User: Here is a target, a DUF3617 family protein from Rhodanobacteraceae: MVRTTLAVLLLTASASAFAADTPANRYVDATDWPASEAGMDRFFEAEARLNVGFDKVCGDTFCEGDYSNLRPMQLRCSVDSTKGTLKQCLWTFAGSHASVNPKSGAVQVTAKTFKCKLLLAKDTPIEKFYELTSGEDPLHAKLPMANVSVYDGLPGCLN

And the starting design, a 65-residue minibinder: SKEEERAIIEGIIYLYENNMEFKKFLHRNSEAMEKIIEIFLGDKPEEVLAKEAEQIAEEFLKEQQ

Folding the sequences together gives this model.
Amino acid sequence: MVRTTLAVLLLTASASAFAADTPANRYVDATDWPASEAGMDRFFEAEARLNVGFDKVCGDTFCEGDYSNLRPMQLRCSVDSTKGTLKQCLWTFAGSHASVNPKSGAVQVTAKTFKCKLLLAKDTPIEKFYELTSGEDPLHAKLPMANVSVYDGLPGCLN
Amino acid sequence: SKEEERAIIEGIIYLYENNMEFKKFLHRNSEAMEKIIEIFLGDKPEEVLAKEAEQIAEEFLKEQQ
């Protein structure tokens, strides 16, 4: 009785995993590719690795000047689900700048968001992008099928 | 109170920095993510930011059901 009940539950669980009755959207968020927790975990790990990379360069580059508190807020990528390739990645940053008006003496704070597109080659395989972000220097390594890095897209976006 | 407003804002920042389920929630809710950015920038009155933080928390807790 117990063995038969266990076998039926296992078979039922396996059968329910074959949902092929609804076509997926062509373009999906990278956190849903594959549509499993593994896809989400891989994407957030890649984002975390890029954030660490930015922290390593920020103090000597982008955070030296007007936006000393500049930080990455969110990476969002779209995937062509029919190819497993990245369509676009947008990396959102936020920062503020305080200045003193030289005539009035007022302290002013300017707050700004920056939405930086990664310089992805057409049809960049998401697996190759994850290989890059898992590597030793994800910010400066060349993007798949490209002569530019993630870093190369930042100066023109972050000023 | 002002202390309560600060505590709510700090709580949301803590979730943003430390909670993976909250990050997943922000991916599904771009309006909430925009409010997080506003809270980080801090260029609005604390009362407004605290109200936004409360709204985000309520939506997040609902989705954890």
């Amino acid at each position: 009785m117990v063995r038969t009940t266990l076998a039926v539950l296992l078979l039922t669980a396996s059968a329910s995993a074959f949902a092929a009755d609804t076509p997926a959207n062509r373009y999906v968020d990278a956190t849903d590719w594959p549509a499993s927790e593994a896809g989400m975990d891989r994407f957030f790990e890649a984002e975390a690795r890029l954030n660490v990379g930015f922290d390593k360069v920020c103090g000597d580059t982008f955070c030296e000047g007007d936006y000393s508190n500049l930080r990455p807020m969110q990476l969002r990528c779209s995937v062509d689900s029919t190819k497993g390739t990245l369509k676009q990645c947008l990396w959102t940053f936020a920062g503020s700048h305080a200045s003193v008006n030289p005539k009035s003496g007022a302290v002013q704070v300017t707050a700004k968001t920056f939405k930086c597109k990664l310089l992805l080659a057409k049809d960049t395989p998401i697996e190759k992008f994850y290989e890059l972000t898992s590597g030793e220097d994800p910010l400066h390594a060349k993007l798949p099928m490209a002569n530019v890095s993630v870093y190369d897209g930042l100066p023109g976006c972050l000023n | 109170s002002k202390e309560e407003e600060r505590a709510i804002i700090e709580g949301i920042i803590y979730l943003y920095e430390n909670n993976m389920e909250f990050k997943k929630f922000l991916h599904r809710n771009s309006e909430a993510m925009e409010k997080i950015i506003e809270i980080f920038l801090g260029d609005k009155p604390e009362e407004v930011l605290a109200k936004e933080a409360e709204q985000i928390a309520e939506e997040f807790l609902k989705e954890q059901q």

How does it sit?

Advisor: Three binder helices meet a target strand and a neighbouring helix. The binder's Tyr16, Met33, Ile37 and Phe40 surround the target's Met73, while its Met20, Lys23, Lys24 and His27 lie against the target's Phe44. These structures and all the outcomes are computed, with no affinity measurements behind them.

User: What does E17R/L26Y do?

Advisor: It is predicted to be very harmful, leaving no reliable pose. Glu17 forms a salt bridge with the target's Arg71, so arginine may replace attraction with repulsion. Leu26 only grazes the target's Gln74 and Arg76, where tyrosine could crowd.

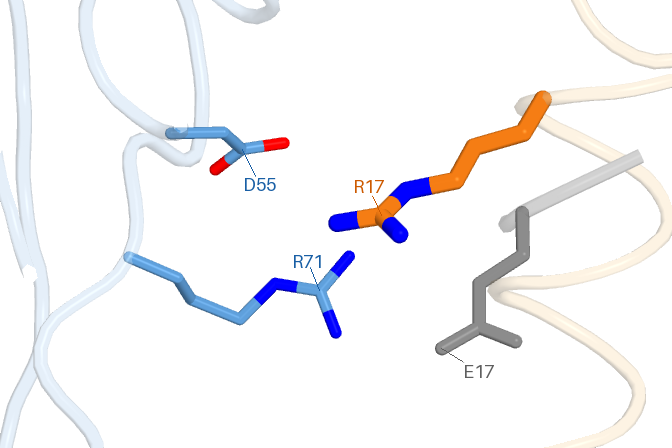
E17R overlaid on the parent's pose near the target's Asp55 and Arg71, with the old side chain gray, the new orange and target residues blue. In every panel, a dashed line is a polar contact in that particular model; the text goes by what most predictions agree on, which may be fewer bonds.

User: How about Y16W/I36A?

Advisor: That variant ranks worse. Trp16 still touches the target's Met73 but lacks Tyr16's hydrogen bond to its backbone, and Ala36 gives up Ile36's faint contact there. Losing the tyrosine hydroxyl is a plausible cause.

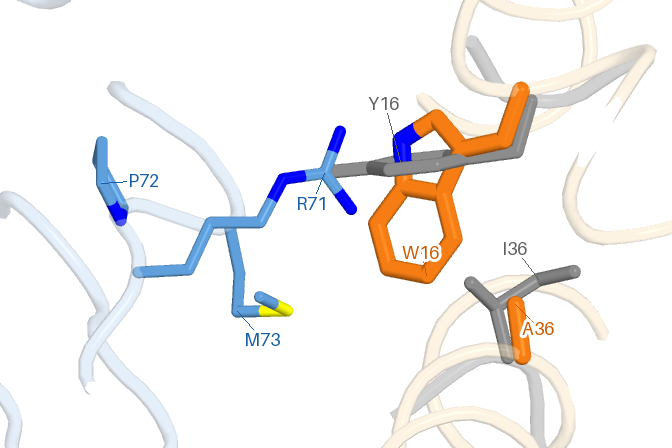
Y16W/I36A beside the target's Arg71, Pro72 and Met73.

User: And Y16W/K24L/H27I?

Advisor: This ranks far worse, with no dependable placement. Besides Tyr16, it replaces Lys24, which lies on the target's Met40 and Phe44, and His27, which nestles among the target's Thr31, Phe43, Phe44, Gln74 and Arg76. Branched isoleucine may fit that site poorly.

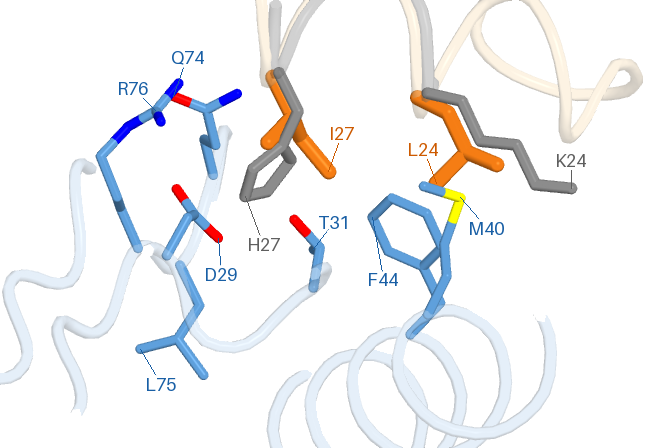
K24L/H27I overlaid on the parent's pose near the target's Thr31, Met40, Phe44 and Arg76.

User: What happens with L26D/I36L?

Advisor: It is predicted to be severely damaging, and the pose becomes uncertain. Both original residues barely reach the target, so contacts don't explain this. Aspartate might destabilize the binder's second helix.

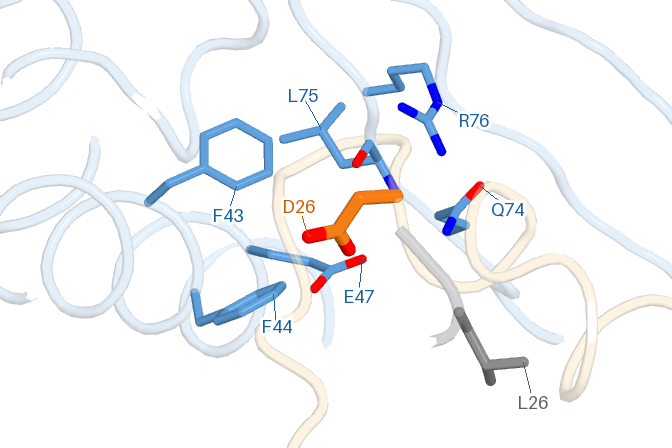
L26D overlaid on the parent's pose near the target's Glu47, Gln74 and Arg76.

User: What about E17P/L26I/F40Y?

Advisor: The combination is predicted to be tolerated, ranking about level with the parent, which stays. The pose shifts, and neither Pro17 nor Ile26 holds a target contact. Tyr40 keeps Phe40's contacts with the target's Arg71 and Met73 but loses Ala94. Glu17's salt bridge seems dispensable in this setting.

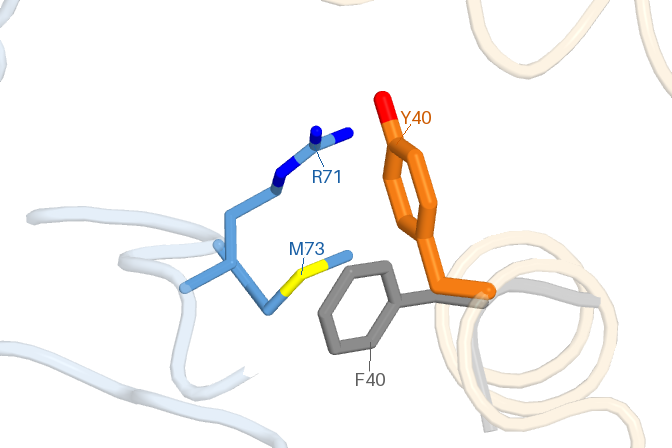
F40Y by the target's Arg71 and Met73, with the old binder overlaid on the new pose.

User: And M33N/F40Y?

Advisor: It is predicted to bind more weakly. Tyr40 adds a hydrogen bond to the backbone of the target's Asn69. However, Met33 rests on the target's Met73 and Gln74, whereas short, polar Asn33 only brushes Gln74. That lost packing probably outweighs the new bond.

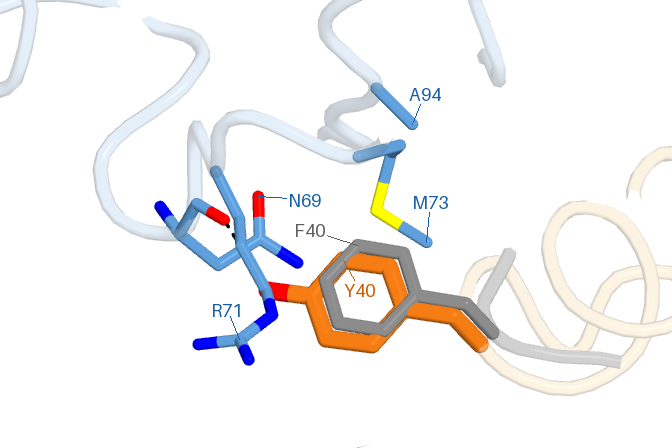
F40Y among the target's Asn69, Arg71, Met73 and Ala94.

User: How does K23R/E52K fare?

Advisor: It is predicted to be harmless but no gain, so the parent stays. Arg23 trades Lys23's contact with the target's Phe44 for a salt bridge to its Glu47, perhaps an even exchange. Binder position 52 makes no lasting contact either way.

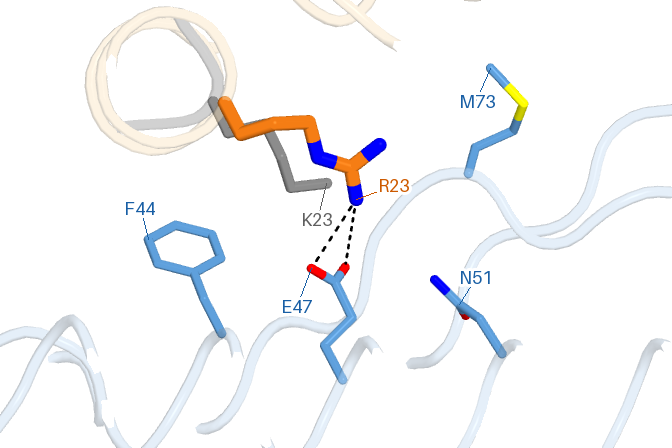
K23R near the target's Phe44 and Glu47.

User: What of I37D/L41Y?

Advisor: The pair ranks much worse and has no credible pose. Aspartate puts a charge where Ile37 meets the target's nonpolar Met73. Tyrosine may also be too bulky where Leu41 lies across the target's Ala94, Gly95 and Ala111.

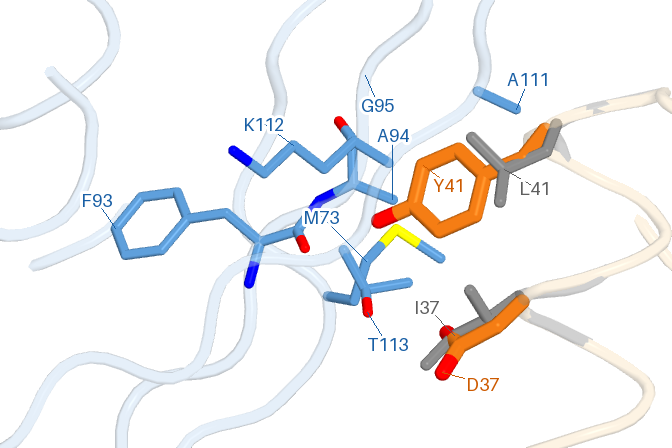
I37D/L41Y overlaid on the parent's pose near the target's Met73, Ala94, Gly95 and Ala111.

User: And H27A/M33F?

Advisor: This is predicted to be highly damaging, with no settled pose. Alanine would leave His27's site largely empty, and a rigid phenylalanine may not follow the target's Met73 and Gln74 as flexible Met33 does.

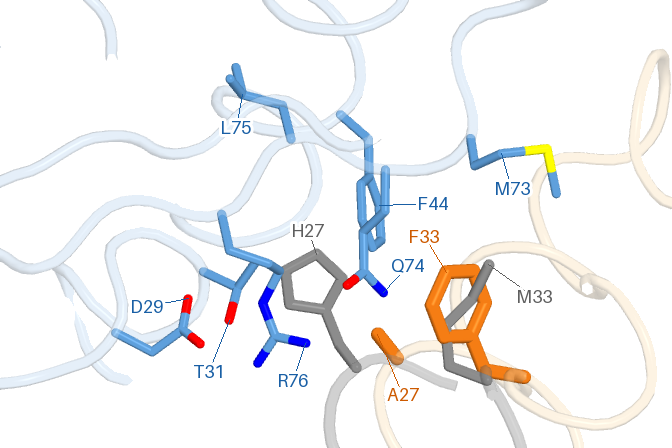
H27A/M33F near the target's Thr31, Phe44, Met73 and Gln74.

User: What does H27M/F40Y do?

Advisor: It ranks better and becomes the parent. Met27 loses His27's hydrogen bond to the backbone of the target's Leu75, but retains most of the packing and the backbone bond to its Arg76. Tyr40 bonds to the target's Asn69 backbone, and Tyr16 gains a bond to its Arg71. Methionine seems long enough to fill the site, though neither edit can be credited alone.

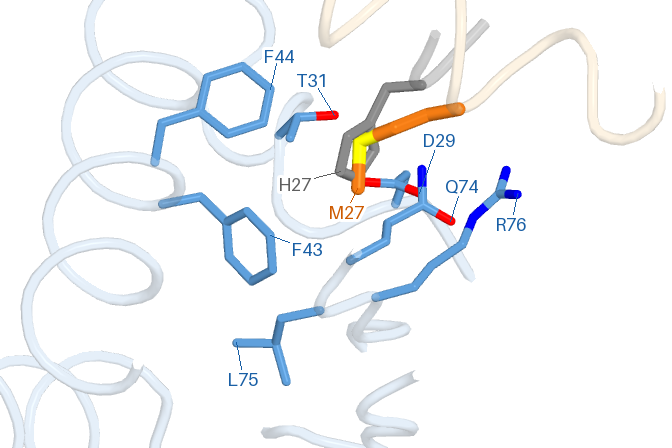
H27M among the target's Thr31, Phe43, Phe44 and Arg76.

User: How about E21A/M33Q?

Advisor: Predicted binding is far weaker, with no trustworthy pose. Glu21 hardly reaches the target's Met40, so suspicion falls on Gln33, which resembles methionine in length but brings a polar amide to the target's Met73.

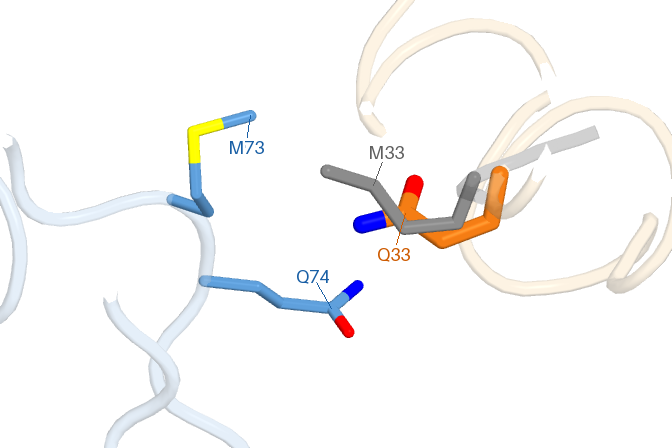
M33Q beside the target's Met73 and Gln74.

User: And K24R/I36L/D43S?

Advisor: This variant is predicted to be harmful. Arg24 keeps the salt bridge Lys24 now makes with the target's Asp32. Leu36 loses a faint touch on the target's Met73, Ser43 sits more loosely than Asp43 on its Val109, and Tyr40's bond to its Asn69 disappears. These small losses don't identify a cause.

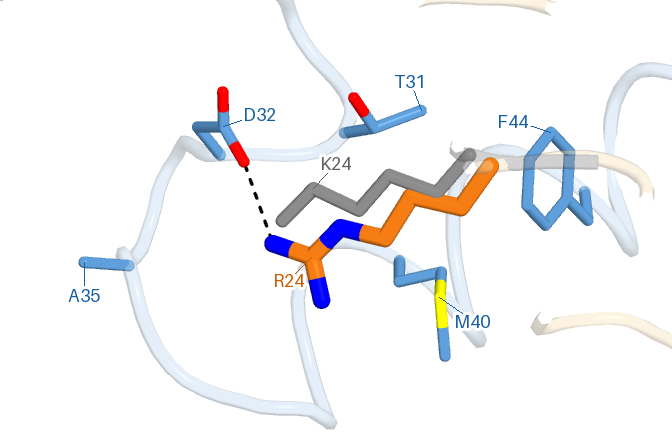
K24R near the target's Thr31, Asp32 and Met40.

User: What happens with L41Q/D43A?

Advisor: It is predicted to be advantageous and is carried forward. Leu41 only packs, whereas Gln41 lies on the target's Ala94 and Ala111 and adds hydrogen bonds involving its Ser96 and the Lys112 backbone. Ala43 loosens the contact with the target's Val109. Lys23 gains a salt bridge to the target's Glu47, while the bonds gained by Tyr16 and Tyr40 lapse. An amide plausibly suits this exposed strand backbone, though the edits aren't separated.

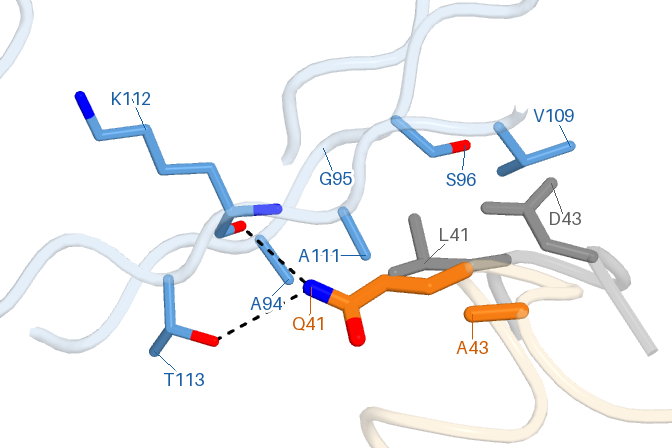
L41Q/D43A near the target's Ala94, Ser96, Val109, Ala111 and Lys112.

User: What about E21M/K24L/I37R?

Advisor: That ranks far below the parent, without a convincing pose. Leucine cannot make Lys24's bonds to the target's Thr31 and Asp32, and Arg37 brings a long, charged side chain to its Met73. Either could matter more than replacing peripheral Glu21.

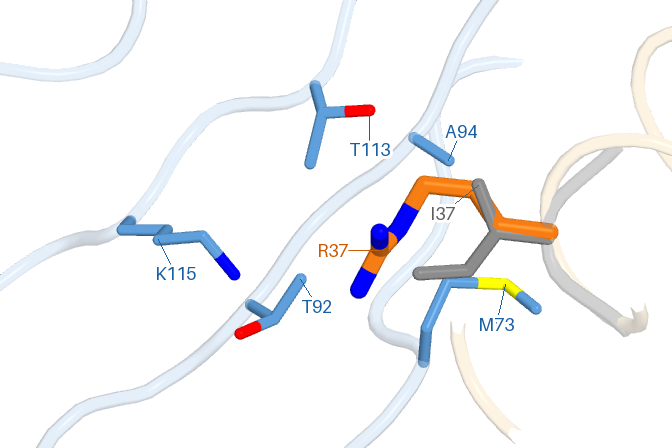
I37R overlaid on the parent's pose near the target's Met73, Thr92 and Lys115.

User: And K23V/M33H?

Advisor: It is predicted to be very damaging, and no clear pose emerges. Valine cannot replace Lys23's salt bridge with the target's Glu47, and His33 puts a polar ring against its Met73. Every replacement of Met33 so far fares poorly, though always alongside another edit.

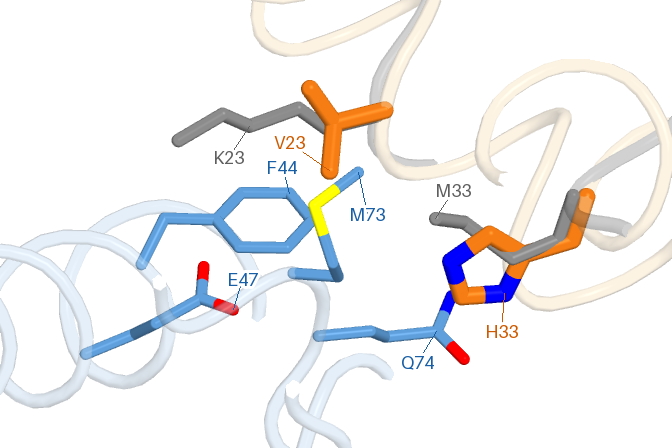
K23V/M33H overlaid on the parent's pose near the target's Phe44, Glu47, Met73 and Gln74.

User: How does Y16E/E21D do?

Advisor: It is predicted to bind much more weakly, and its placement is unresolved. Glu16 removes the ring and hydroxyl that engage the target's Met73, likely a greater loss than shortening Glu21 at the interface's edge.

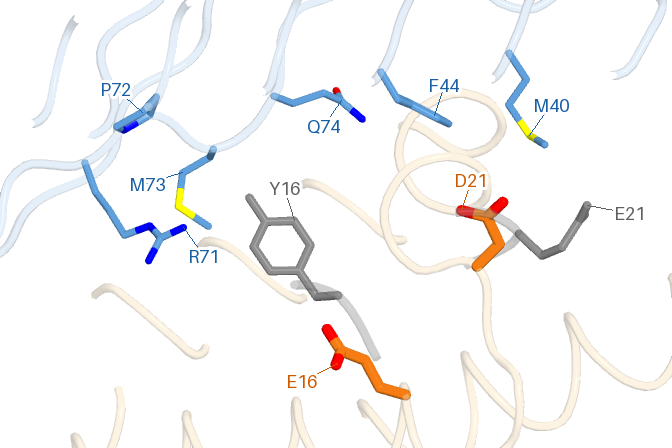
Y16E/E21D overlaid on the parent's pose near the target's Met40, Arg71 and Met73.

User: What about M20R/M27H/E46L?

Advisor: This is predicted to be helpful and becomes the parent. Arg20 keeps Met20's contact with the target's Phe44 and adds a salt bridge to its Asp41. The restored His27 hydrogen-bonds to the target's Asp29, and Leu26 gains a backbone bond to its Arg76. Binder position 46 stays clear of the target. The added polar bonds may explain the gain, but no edit is isolated.

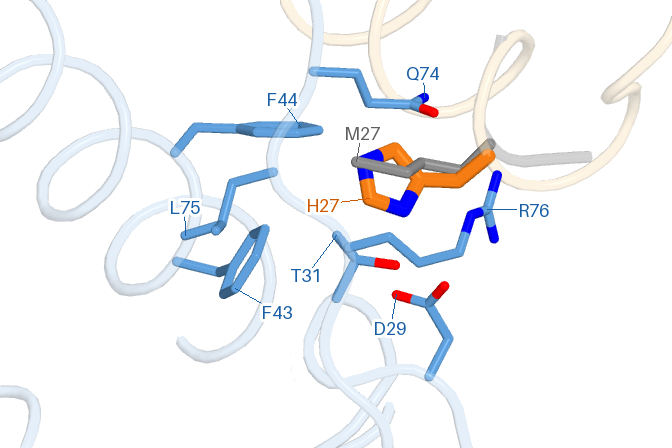
M27H among the target's Asp29, Thr31, Phe44 and Arg76.

User: Which design is best overall?

Advisor: That variant, carrying M20R/F40Y/L41Q/D43A/E46L, ranks far better than the start and has a confidently predicted interface.

Its sequence: SKEEERAIIEGIIYLYENNREFKKFLHRNSEAMEKIIEIYQGAKPLEVLAKEAEQIAEEFLKEQQ

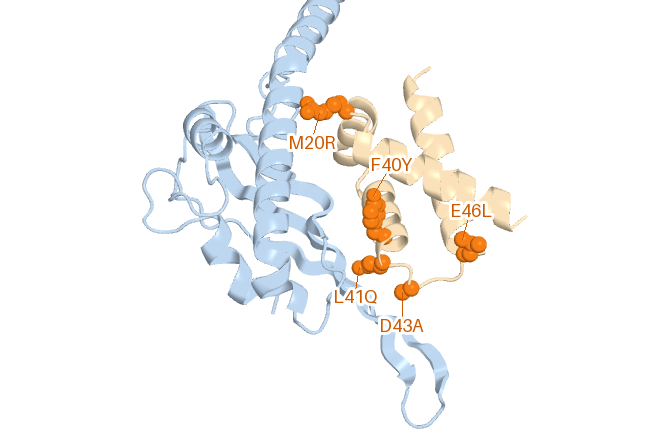
The final complex, target pale blue and binder pale orange, with side chains that differ from the start as orange spheres.

User: What does this target want from a binder?

Advisor: The predictions favor largely nonpolar packing around the target's Met73, from Tyr16 with its hydrogen-bonding hydroxyl, flexible Met33, Ile37 and an aromatic ring at binder position 40. They favor histidine or methionine at binder position 27, between the target's Phe44 and Arg76. Long, positive side chains suit binder positions 20, 23 and 24, lying on the target's Phe44 while reaching its Asp41, Glu47 and Asp32. Glutamine suits binder position 41, beside the target's strand backbone.

Because the edits come in groups, the cautions are inferences: avoid charges at binder positions 16 and 37, polar or aromatic replacements for Met33, small or branched residues at 27, and uncharged replacements for Lys23 and Lys24.